The target is L-threonylcarbamoyladenylate synthase from Actinomycetaceae.

Target sequence: MDTCDAAVAALARGELVVLPTDTVYGLGADAFSRAAVTRLLTAKGRGRDKPSPVLVASMDDAARLTSAIPAGARALAAAYWPGALTLILPANNSIGWDLGETHGTVALRMPDHPLALELLRRTGPLAVSSANLTEHAPAL

Starting minibinder: MKYLFIYVDFIVGINAKTKEQIALAEKVFEFLLDFYKDDLDKLNVYVLDDKGEIKQIFGKEPDDFDKKIFLTAYNYVKDQ

Predicted complex (target, then binder):
Amino acid sequence: MDTCDAAVAALARGELVVLPTDTVYGLGADAFSRAAVTRLLTAKGRGRDKPSPVLVASMDDAARLTSAIPAGARALAAAYWPGALTLILPANNSIGWDLGETHGTVALRMPDHPLALELLRRTGPLAVSSANLTEHAPAL
Amino acid sequence: MKYLFIYVDFIVGINAKTKEQIALAEKVFEFLLDFYKDDLDKLNVYVLDDKGEIKQIFGKEPDDFDKKIFLTAYNYVKDQ
């Protein structure tokens, strides 16, 4: 049984999924669906003033989501992604997405977890927040 | 809990709570010192504590715009 099949189908319907990452479990939404992103923020009790970071499985996806990747950021990604490094970069305003009030930024990370990477390769970028819905998440 | 933000022409957010995360933050800082060795005036390092207070470790004092951007960065990474 492919564990990603159910998650891919749910994301295609605009629903949220729980996915593992190298830090904490995440609650993920299709980054390109305003409705799904709204569901994510609502589930976390957040307004649009606290947008979620976006996980990617490739530098091609990171480049599509940004208007620029400065040389130092590209070098860091080459050295430390996949990994716990979050790069906050100029957002691409031309791709018809709305994560909330990002102030012209997008936060990107390539997680070091094989199931997360497989899901991201199949669905594309996901907006992800911690999945601490009814139990204590590590305050890391 | 400490968050290390390194500001050059972009922001790096690292949740520096565990030994592994702190080691990553130190490696990233050393990487950027070498990468920007001919242009160190662009490198700034701040620690953001659990209360949202910014402490400068390296570089220029943050102005009000910098502090707003760092709060945005804090909100991105606090749940990671």

All the structures and binding effects that follow were predicted by computer, and none was measured.

The first trial made the mutation Ile22Lys in the binder's first helix, where the isoleucine had no lasting contact with the target. Predicted affinity was unchanged. The lysine did not engage the target either, so the starting design remained the parent, the design on which the next mutations were made.

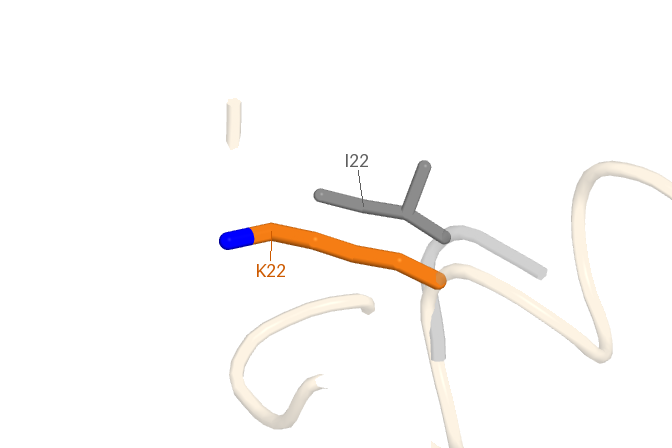
Ile22Lys has no target residue close enough to draw; close-ups show the old side chain in gray, the new in orange and target residues in blue. The close-ups each come from a single predicted structure, whose polar contacts are dashed; the text goes by what most predictions agree on, which may be fewer bonds.

Trial two combined Val8Ile/Glu30Lys, at a loop position and a first-helix position, both off the interface. Predicted affinity held steady, and the pair was dropped. Neither new residue reached the target, although elsewhere binder Val12 picked up target Leu76, and binder Gln80 formed a backbone hydrogen bond to target Thr23.

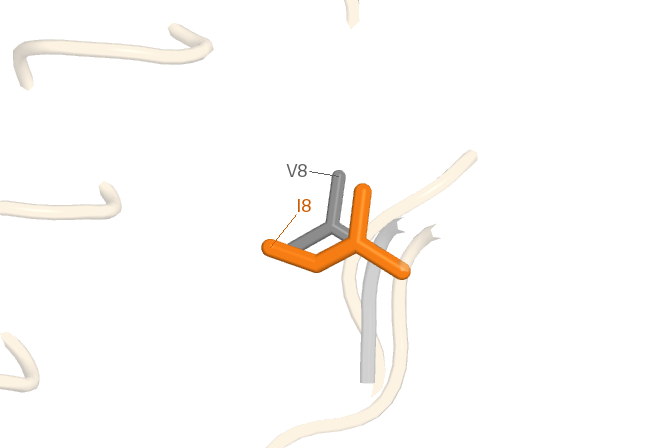
Val8Ile, with no target residue in range.

Next came Asn75Glu, in the second helix, where the asparagine rested against target Lys50. The parent stayed, as predicted affinity hardly moved. One might expect glutamate to pair with a lysine, but it only packed there, without a salt bridge.

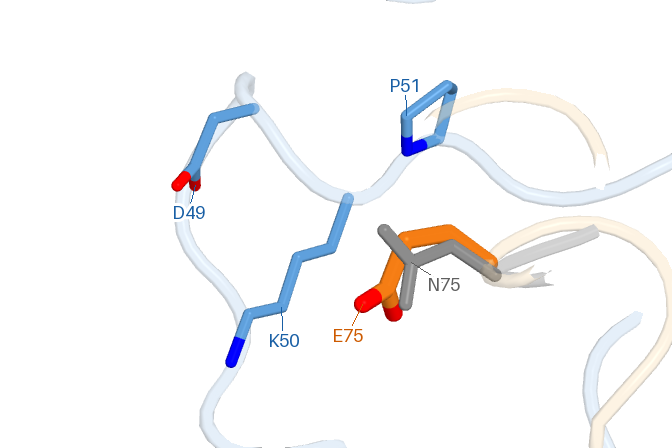
Asn75Glu beside target Asp49, Lys50 and Pro51.

Trial four, Tyr7Arg/Leu33Lys, put positive charges in place of a loop tyrosine and a first-helix leucine, neither in steady contact with the target. Predicted affinity increased, and this became the parent. The new side chains also stayed off the interface. The contacts gained elsewhere were those we saw in trial two, where they brought no benefit, so contacts did not explain the result.

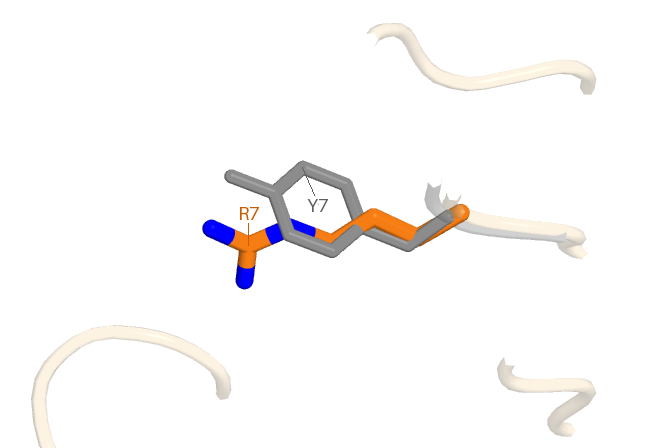
Tyr7Arg, with no target residue near enough to show.

Trial five was Val28Pro/Phe31Leu, both in the first helix. The valine packed against target Leu76 and Tyr80, and the phenylalanine covered those two along with Ala75 and Ala79. Predicted affinity decreased, and the parent was kept. Pro28 traded target Leu76 for Leu85, while Leu31 held only Leu76. Altering both residues probably thinned the cover over this hydrophobic patch, and proline can also strain a helix.

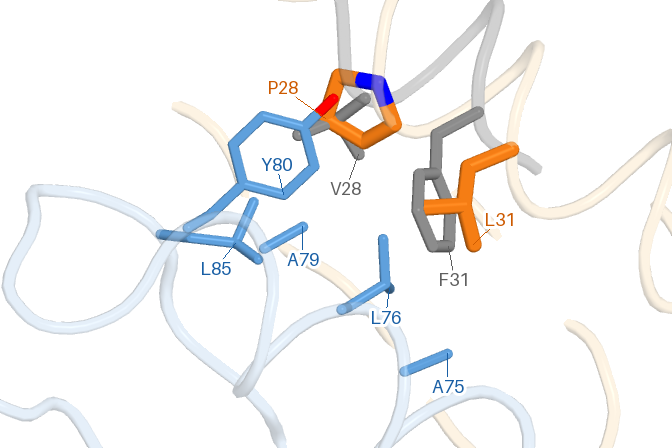
Val28Pro/Phe31Leu against target Ala75, Leu76, Ala79, Tyr80 and Leu85.

In trial six, Asp9Glu/Lys27Gly changed a loop residue lying on target Pro70 and a first-helix residue lying on target Tyr80. The pair decreased predicted affinity and was discarded. Glu9 still touched Pro70, while Gly27 offered Tyr80 a backbone hydrogen bond in place of packing. Losing the lysine's long side chain, or loosening the helix with glycine, may have mattered, though neither mutation was tested alone.

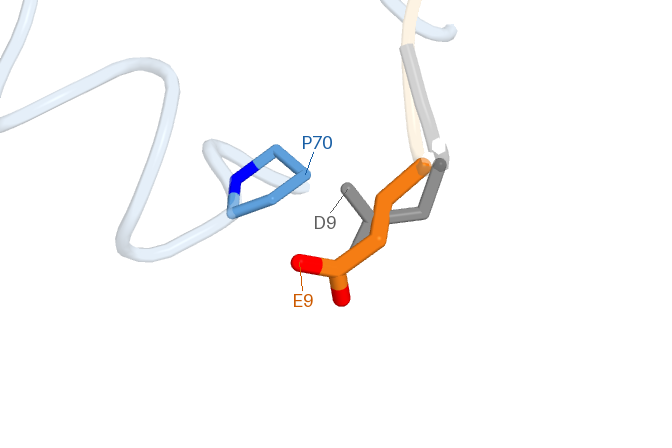
Asp9Glu next to target Pro70.

Trial seven returned to Glu30Lys by itself, at a position still clear of the target. There was no real shift in predicted affinity, and it was not kept. The lysine found no partner, so the charge here seemed unimportant.

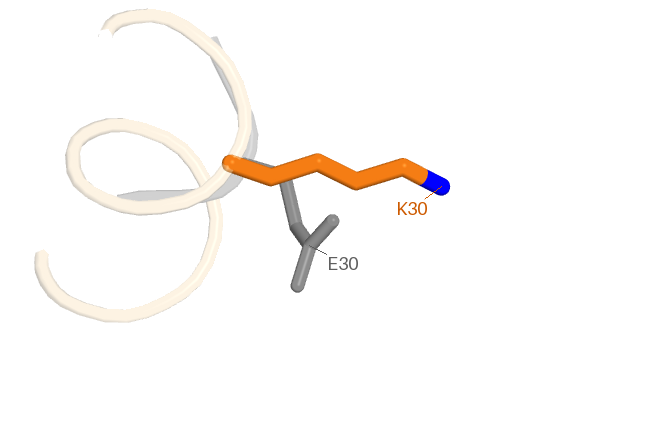
Glu30Lys, with no target residue close by.

Then came Thr72Ser/Gln80Ile. The threonine, in the second helix, grazed target Thr102, His103 and Thr105. The terminal glutamine packed on target Pro53 and hydrogen-bonded to Thr23 and Arg109. Predicted affinity stayed level, leaving the parent in place. Ser72 lost touch with the target, but Ile80 packed on Pro53 and Arg109 and used its backbone to bond to Thr23 and Arg109, which may have made the amide side chain dispensable.

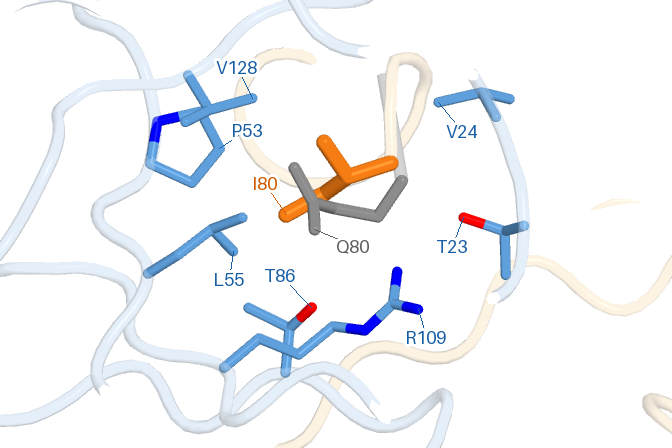
Gln80Ile among target residues including Thr23, Pro53 and Arg109.

Trial nine was Phe10Ile/Val77Ala. The phenylalanine reached from a loop into a pocket lined by target Pro70, Gly72, Ala73, Leu76, Leu87 and Leu89, and the valine, in the second helix, touched target Thr86. Predicted affinity decreased sharply, and the pair was rejected. Ile10 retained only Pro70, Ala73 and Leu89, Ala77 lost its contact, and binder Val12 and Val28 lost packing too. An underfilled pocket was a likely cause, but the smaller residue at 77 may have shared the blame.

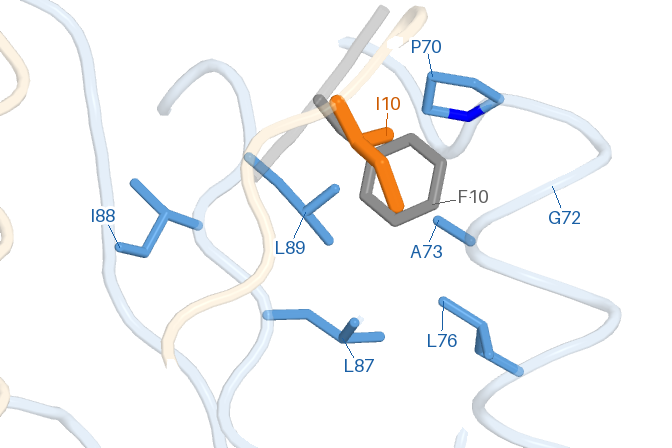
Phe10Ile in the pocket that includes target Pro70, Leu76, Leu87 and Leu89.

Trial ten paired Asp9Phe/Tyr76His. The aspartate sat on target Pro70. The tyrosine, in the second helix, packed against target Pro51, Ser52, Pro53, Ile88 and Ala107 and hydrogen-bonded to Thr105. Here predicted affinity decreased, so the parent stood. Phe9 only brushed Pro70, and His76 kept just Pro51 and Ala107. The smaller, more polar ring probably filled this site less well, although position 9 could also have contributed.

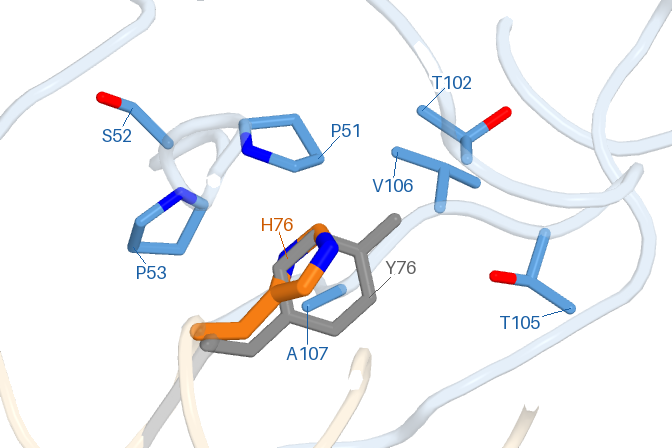
Tyr76His near target Pro51, Ser52, Pro53, Thr105 and Ala107.

In trial eleven, Lys2Ile/Gln21His replaced a first-strand lysine away from the interface and a first-helix glutamine that skimmed target Thr23 and Ala84. An increase in predicted affinity made this the new parent. Ile2 had no steady contact and His21 made the same faint ones, so the interface offered no explanation. Isoleucine suits strands and might have steadied the fold.

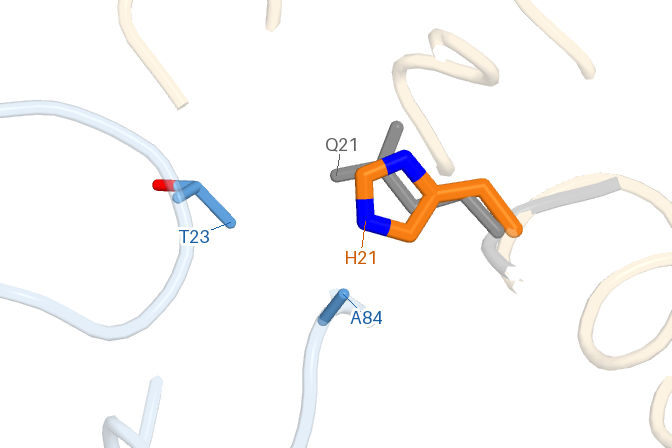
Gln21His beside target Thr23 and Ala84.

Trial twelve took Phe31Leu alone, where the ring covered target Ala75, Leu76, Ala79 and Tyr80. Predicted affinity was much the same, and the phenylalanine stayed. Leucine kept all those partners except Ala79, suggesting that an aliphatic side chain could serve here and that this mutation alone did not account for trial five.

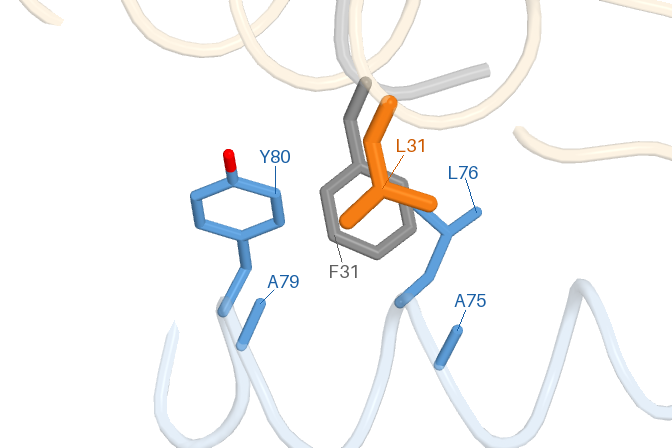
Phe31Leu facing target Ala75, Leu76, Ala79 and Tyr80.

Trial thirteen brought Phe35Leu/Tyr76Trp. The phenylalanine, in the first helix, lay across target Ala71, Gly72 and Ala75, while the tyrosine occupied its site between target Pro51 and Ile88, bonded to Thr105. The pair left predicted affinity unchanged and was set aside. Leu35 scarcely reached Gly72. Trp76 preserved the tyrosine's packing, added target Thr102 and hydrogen-bonded to the backbone of Pro51 instead of Thr105. The site apparently accepted another large aromatic ring.

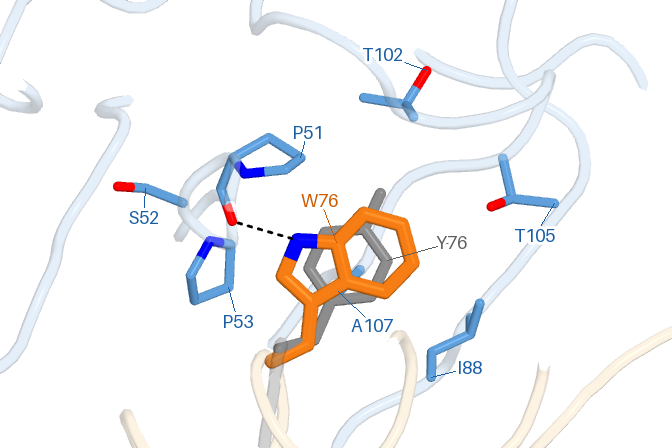
Tyr76Trp among target residues including Pro51, Pro53, Ile88 and Thr105.

Trial fourteen was Phe35Leu/Val77Ile, changing that same phenylalanine along with the valine on target Thr86. Predicted affinity showed little response, and the parent remained. Leu35 packed only against target Gly72, and Ile77 kept Thr86. The ring at 35 had now been removed twice without a net cost, so its contacts were probably secondary.

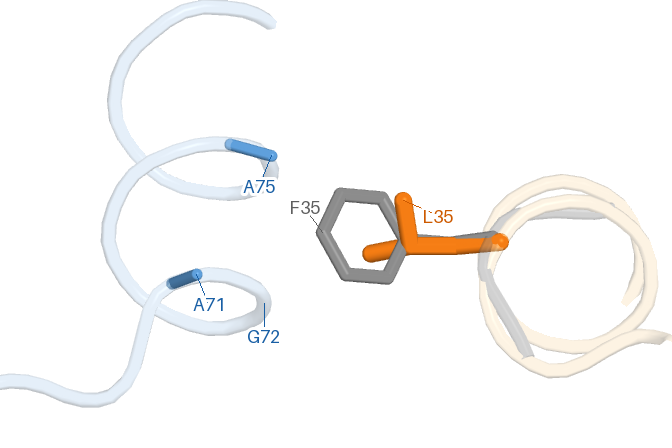
Phe35Leu opposite target Ala71, Gly72 and Ala75.

Next, Ile14Val/Val28Pro altered a second-strand residue on target Leu85 and the valine on target Leu76 and Tyr80. Predicted affinity neither increased nor decreased appreciably, and neither mutation was kept. Val14 made only glancing contact with target Ala84 and Leu85, while Pro28 shifted onto Leu85. Proline was thus tolerated with Phe31 present, hinting that the loss in trial five needed both mutations, although the parent had changed since.

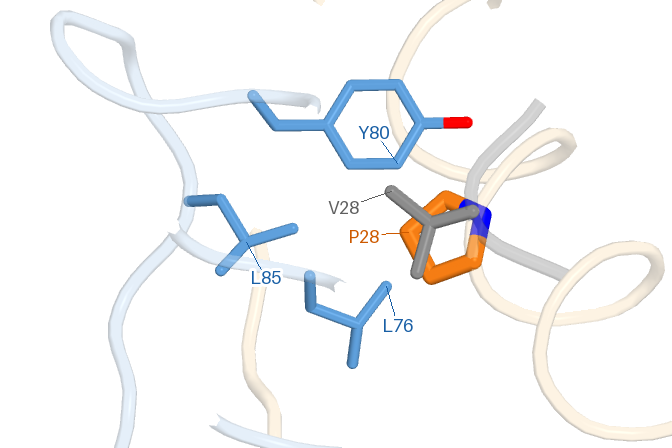
Val28Pro near target Leu76, Tyr80 and Leu85.

Trial sixteen made Ala73Ile in the binder's second helix, where the alanine only just reached target Ile88. Predicted affinity increased, and the mutation was kept. The isoleucine packed against Ile88, probably filling space that a methyl group had left open. Elsewhere, binder Ile69 met target His103 and binder Tyr36 hydrogen-bonded to the backbone of target Gly72, though binder Phe10 and Val12 lost some packing.

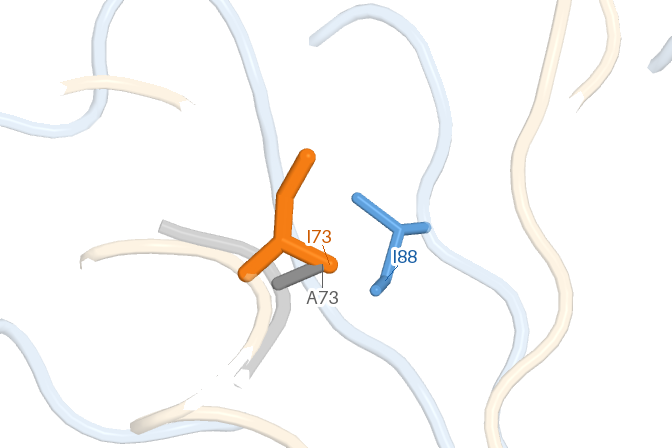
Ala73Ile against target Ile88.

That gave us the best design, carrying Lys2Ile/Tyr7Arg/Gln21His/Leu33Lys/Ala73Ile. Its modelled interface was confident, and its predicted affinity had increased greatly over the start.

Final sequence: MIYLFIRVDFIVGINAKTKEHIALAEKVFEFLKDFYKDDLDKLNVYVLDDKGEIKQIFGKEPDDFDKKIFLTIYNYVKDQ

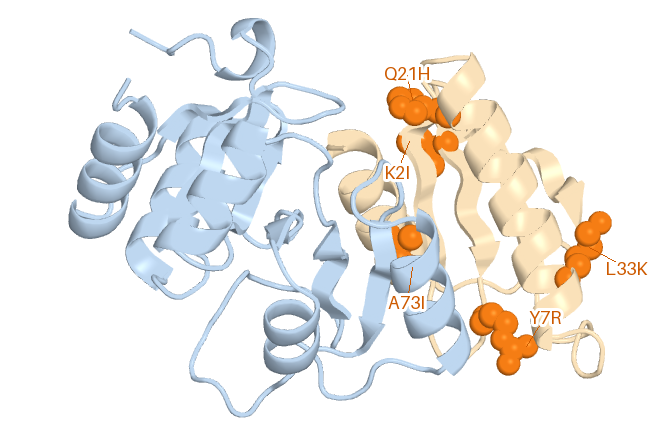
The final complex, with the target in pale blue, the binder in pale orange and the mutated side chains as orange spheres.

So what did this target want? The predictions favored a large aromatic residue at binder position 10, in the pocket by target Pro70 and Leu89, and tyrosine or tryptophan at 76, against target Pro51 and Pro53. The clearest single gain came from a larger hydrophobic residue at 73, against target Ile88. Position 31 accepted phenylalanine or leucine over target Leu76, and 77 accepted valine or isoleucine.

The best design also kept features that no mutation tested directly: backbone pairing of binder Ile11 and Gly13 with target Ile88 and Thr86, and a salt bridge from binder Asp79 to target Arg46.

The predictions argued against shrinking the rings at 10 and 76, putting alanine at 77 or glycine at 27, replacing Asp9, or altering 28 and 31 together, though each warning came from paired mutations. Adding a charge with no salt bridge to show for it usually did little, yet some gains arose away from the interface, for reasons the contacts left open.